The target was a bacterial pyridoxamine 5'-phosphate oxidase N-terminal domain-containing protein.

Target sequence: MDKLTTKLLTHQNECTISWITRDGSPASTVVSFIWEDGAIWMTALSASARVGAIRRDPRISVVVSGKGCKVGDTRCVSMRGRCEILDSAEIRDWFFPRFSRKVLHKSRMGASMMAKAMNSPGNLVLKFTPEKTIPYDARRAMQVANFLP

Starting minibinder sequence: DEDEENAEILAELEAMEDMSPEELEAHVEKILEDNGVSGEAAEQFRQIRQKFIAFVMREGGFEEIVEILTN

All structures and outcomes here were predicted by computation rather than measured, and real binding may differ.

The first trial, E12D, was predicted to be neutral, so the starting design remained the incumbent. In binder helix 1, E12 had hydrogen-bonded to the target's S107 and the backbone of M109. The shorter aspartate lost both bonds but still lay against M109, suggesting that the bonds added little.

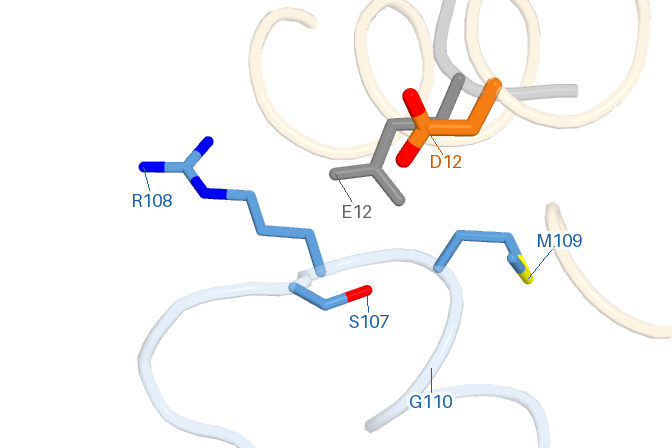
E12D beside target S107 through G110, with the old side chain gray, the new one orange and target residues blue. Throughout, dashed lines are the polar contacts of just the one model drawn; the description keeps to bonds found in a majority of the models.

Trial 2, V37I+L69I+N71L, gave a large predicted loss. The binder's loop residue V37 had touched target V103, L69 in helix 4 had rested on M109, S112 and M113, and the terminal N71 had a backbone hydrogen bond to K116. The variant could not be placed reliably, and no single change could be blamed.

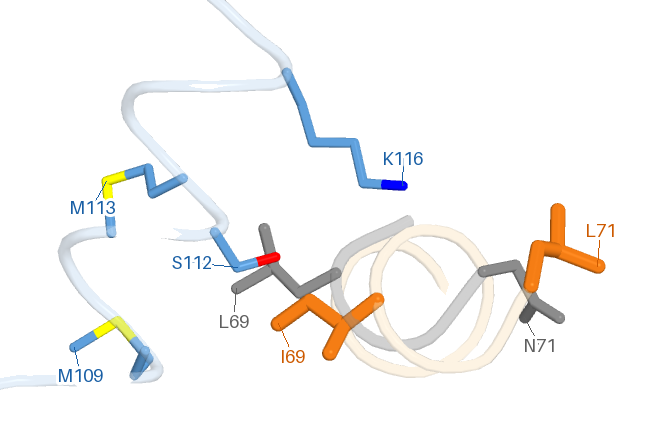
L69I+N71L overlaid on the incumbent's pose, near target M109, S112, M113 and K116.

With R49S in trial 3, the modelled interface improved greatly, and this became the incumbent. The helix 3 arginine had made no consistent target contact, and serine only grazed target M113, while binder I68 gained a backbone hydrogen bond to K116. These contacts hardly explained so large an effect, although removing a bulky positive side chain near a basic target segment may have helped.

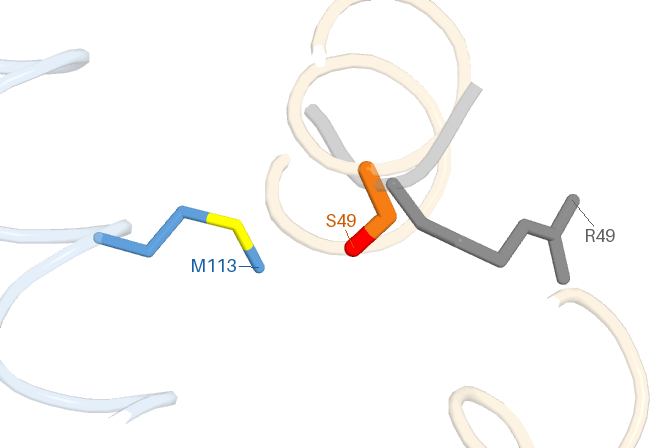
R49S beside target M113.

D34W, in trial 4, brought neither predicted gain nor loss and was not kept. This helix 2 position hydrogen-bonded to target K106 through its backbone, which tryptophan could do equally well. The bond from binder I68 to K116 disappeared at no evident cost.

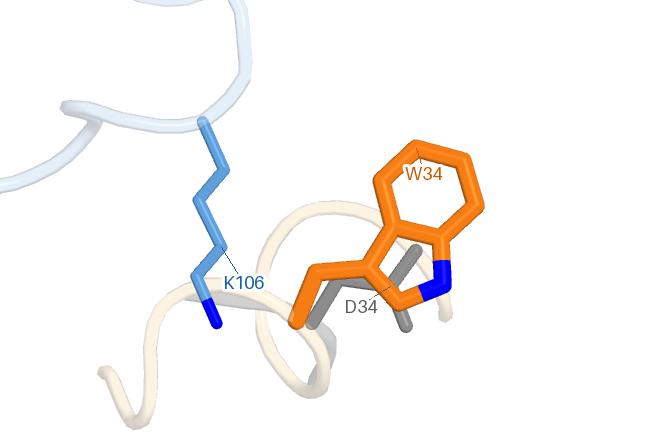
D34W beside target K106.

Trial 5 combined Q44N+Q47A+F52M and was predicted to be neutral, leaving the incumbent in place. Along binder helix 3, position 44 still touched target M118, position 52 still touched M113, and position 47 remained unengaged. Methionine apparently supplied enough nonpolar surface to replace the ring. The binder's I68 bond was again lost.

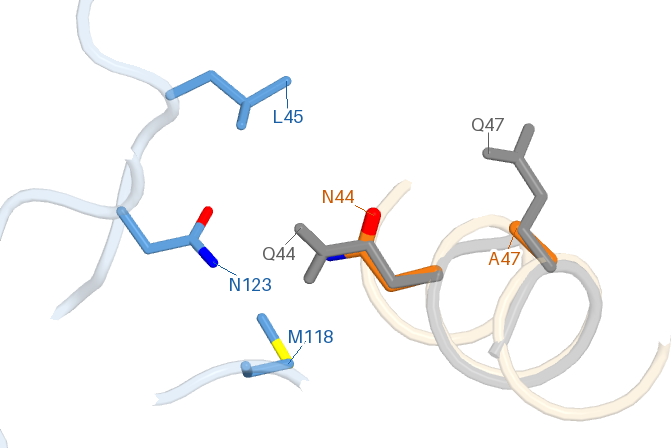
Q44N+Q47A near target L45, M118 and N123.

In trial 6, F45L made a poorer predicted binder and was dropped. From helix 3, phenylalanine had reached the target's L104, G110, M113 and M114. Leucine held only L104, probably leaving this hydrophobic pocket underfilled.

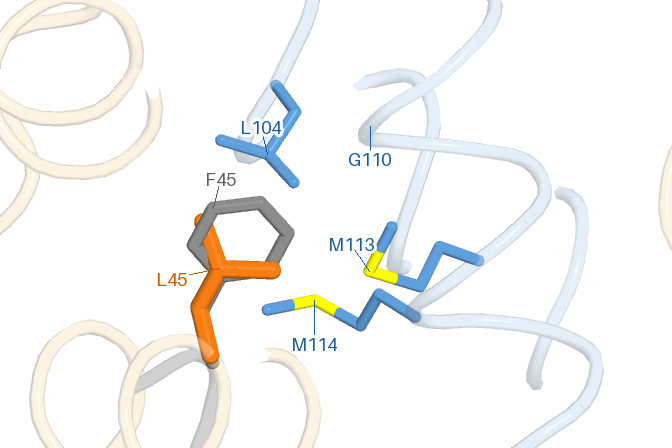
F45L among target L104, G110, M113 and M114.

F45M followed in trial 7, with essentially no predicted effect, and F45 stayed. Methionine preserved the ring's contacts with target L104, G110, M113 and M114. Set beside leucine, this suggested that the pocket needed reach more than aromaticity.

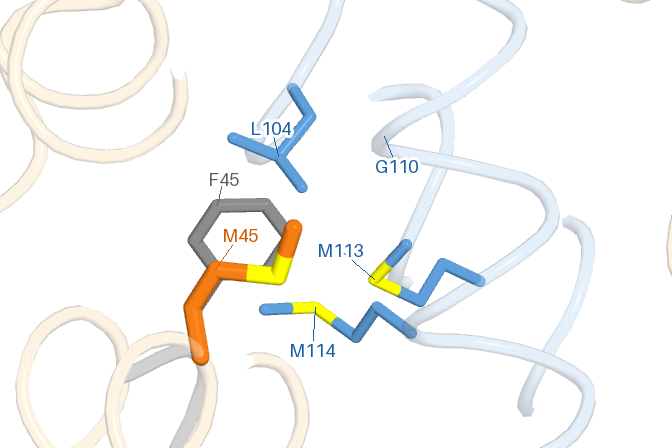
F45M among target L104, G110, M113 and M114.

With E5P+I9V+L69D in trial 8, the modelled interface deteriorated sharply, and no trustworthy pose emerged. In the incumbent, E5 formed a salt bridge with target R101, I9 lay against R108 and M109, and L69 covered M109, S112 and M113. Placing a charge against methionines was a plausible cause, but so was disturbing helix 1 with proline or shortening I9.

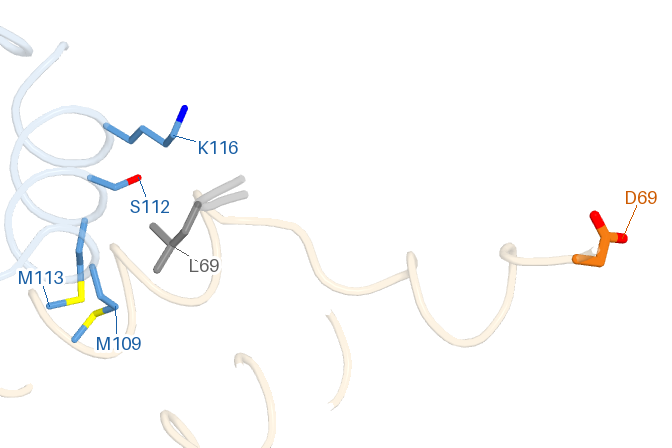
L69D overlaid on the incumbent's pose, near target M109, S112, M113 and K116.

Trial 9, V28F, gave a predicted gain and joined R49S in the incumbent. Valine in helix 2 had no lasting contact with the target, whereas phenylalanine reached its M109 and M113. Methionines pack well against aromatic rings, so the gain probably came from extending the hydrophobic interface.

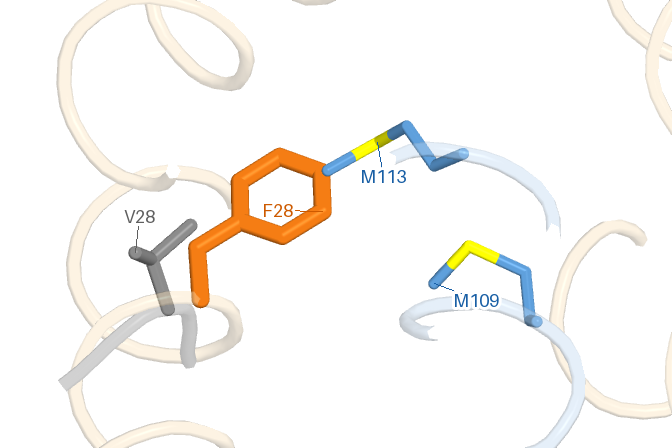
V28F beside target M109 and M113.

V37I+E40L+S49D, in trial 10, was predicted to be strongly deleterious. Binder I37 still touched target V103, and D49 only brushed M113, but leucine at position 40 in helix 3 gave up the salt bridge to R50. Binder E12 and S38 lost hydrogen bonds to target S107 and E14, and Q44 left M118, although L69 gained contact with K116. The missing salt bridge was one suspect among several.

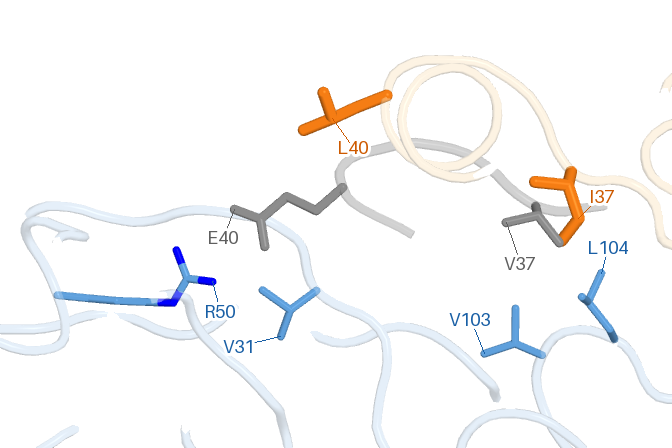
V37I+E40L near target V31, R50, V103 and L104.

Trial 11, S38N, left the modelled interface about as good as before and was not adopted. The binder's loop serine had hydrogen-bonded to target E14, which asparagine scarcely contacted. That bond therefore seemed dispensable.

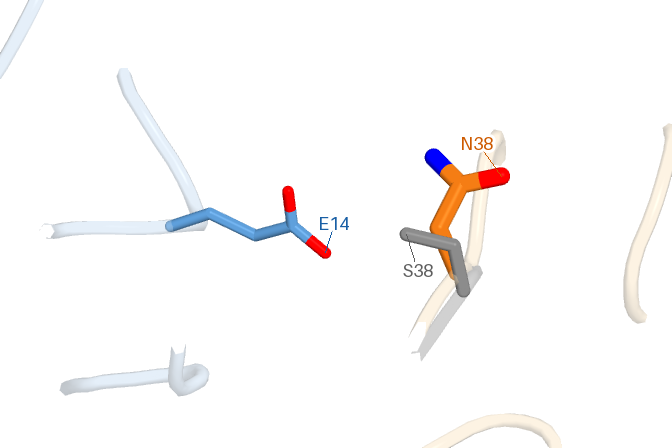
S38N beside target E14.

In trial 12, I9Y produced a predicted loss. The helix 1 tyrosine stayed against target R108 and M109 and added a hydrogen bond to S112, while binder N6 gained one to R108. However, binder E5 lost its salt bridge to R101, E8 its packing against R108, and E12 its bond to S107. The larger ring may have unsettled its neighbours more than the new bonds could repay.

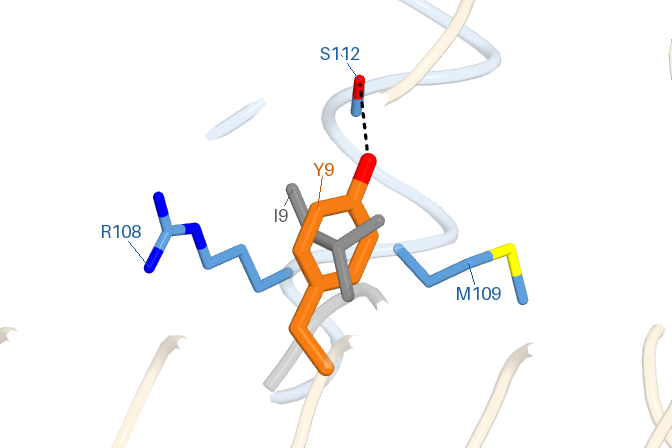
I9Y beside target R108, M109 and S112.

Trial 13, E8A+Q44D+N71S, yielded a better predicted binder, and all three changes entered the incumbent. In helix 1, A8 still touched target R108 but no longer formed a salt bridge, and D44 made only glancing contact with M118. The terminal S71 formed a backbone hydrogen bond to target K116, which N71 by then merely grazed, and binder I9 gained contact with S112. The new contacts may have outweighed the losses, but no change could be credited alone.

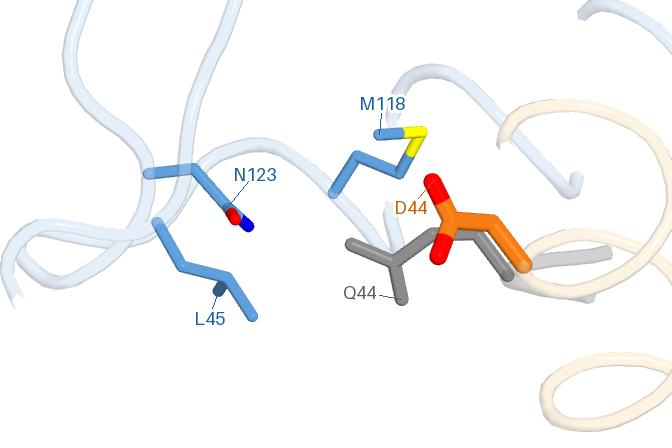
Q44D near target L45, M118 and N123.

For N35D+E40H+A41G in trial 14, the result was a large predicted loss. In helix 2, D35 retained the contacts with target L104, H105 and K106 and added a hydrogen bond to H105. Binder H40 traded the R50 salt bridge for contact with V30, and G41 brushed target E14 instead of S32, V103 and M114. Binder S38 lost its bond to E14, while L69 reached K116. The salt bridge was again a suspect, though glycine could also have loosened helix 3.

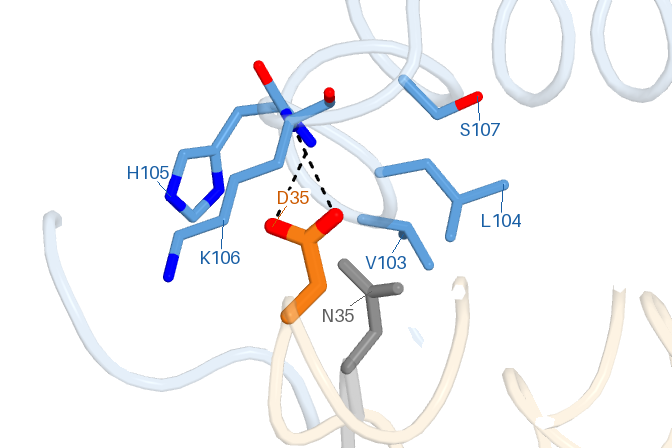
N35D beside target V103 through S107.

E5D, in trial 15, was predicted to be neutral, and the incumbent stood. The helix 1 aspartate kept glutamate's packing and salt bridge with target R108 and added a bridge to R101. The extra ion pair apparently bought little, as is common where water competes for charges.

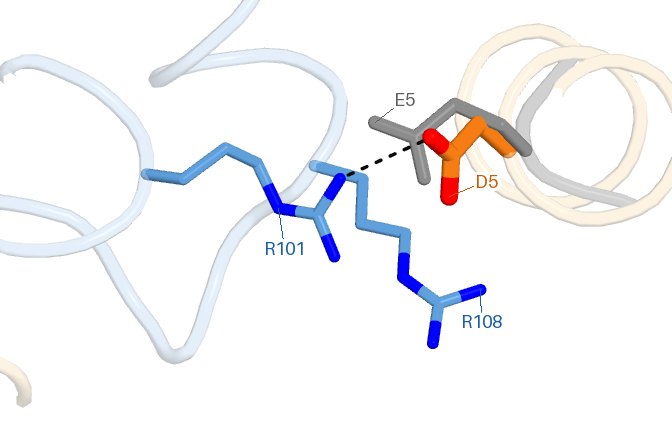
E5D beside target R101 and R108.

Trial 16, I48L, made a far poorer predicted binder. Both isomers rested on target M113 and A117 from helix 3, and the only contact lost was between binder F45 and target G110. The different branching may have disturbed the neighbouring pocket, but the contacts did not explain the size of the loss.

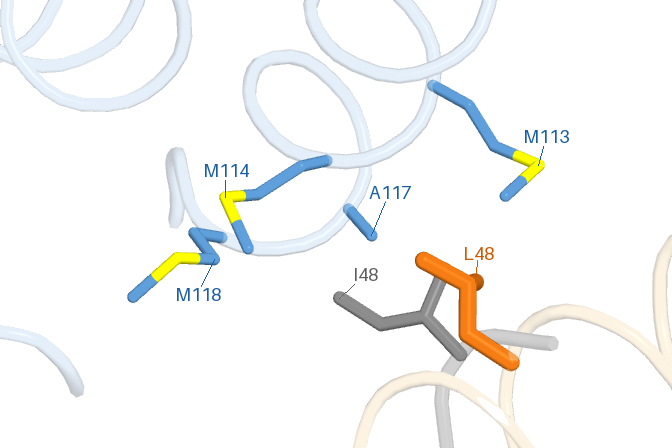
I48L near target M113, M114, A117 and M118.

With I9Y+F45W+I48V in trial 17, the modelled interface deteriorated severely. Binder W45 and V48 kept their target partners, but Y9 lost S112, and E5 and A8 let go of R108. Binder N6 gained a hydrogen bond to R108, and I68 a contact with K116. I9Y had been unfavourable alone and probably contributed, while the effects of the other two could not be separated.

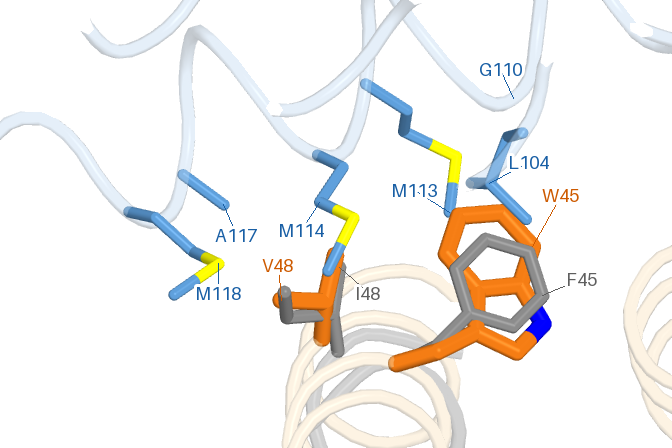
F45W+I48V among target L104, G110, M113, M114, A117 and M118.

The best design was therefore the incumbent from trial 13, carrying E8A+V28F+Q44D+R49S+N71S. It was a far better predicted binder than the start, with a confidently modelled interface.

Final sequence: DEDEENAAILAELEAMEDMSPEELEAHFEKILEDNGVSGEAAEDFRQISQKFIAFVMREGGFEEIVEILTS

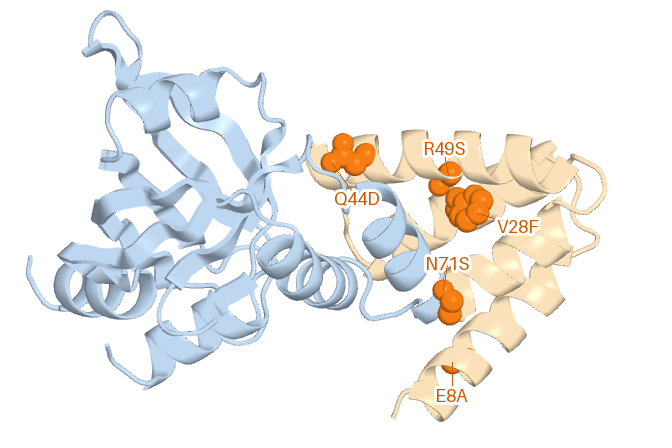
The final complex, with the target pale blue, the binder pale orange and side chains that differ from the start as orange spheres.

Overall, the predictions favored a binder that covered the target's L104, M109, M113, M114 and A117 with closely fitting nonpolar side chains. On the binder, that meant phenylalanine at 28, phenylalanine or methionine at 45, and isoleucine at 9 and 48. Methionine was tolerated in place of F52, and L69 looked worth keeping, although it was changed only in combinations. Serine was strongly preferred to arginine at 49.

Around that core, the favored designs kept binder N35 hydrogen-bonded to the backbone of target H105 and K106, and binder E40 paired with target R50, though neither was tested alone. Polar contacts at binder positions 5, 12 and 38 were more forgiving. The predictions argued against leucine at 45 or 48 and tyrosine at 9 and, less certainly, against losing the acid at 40 or placing a charge at 69.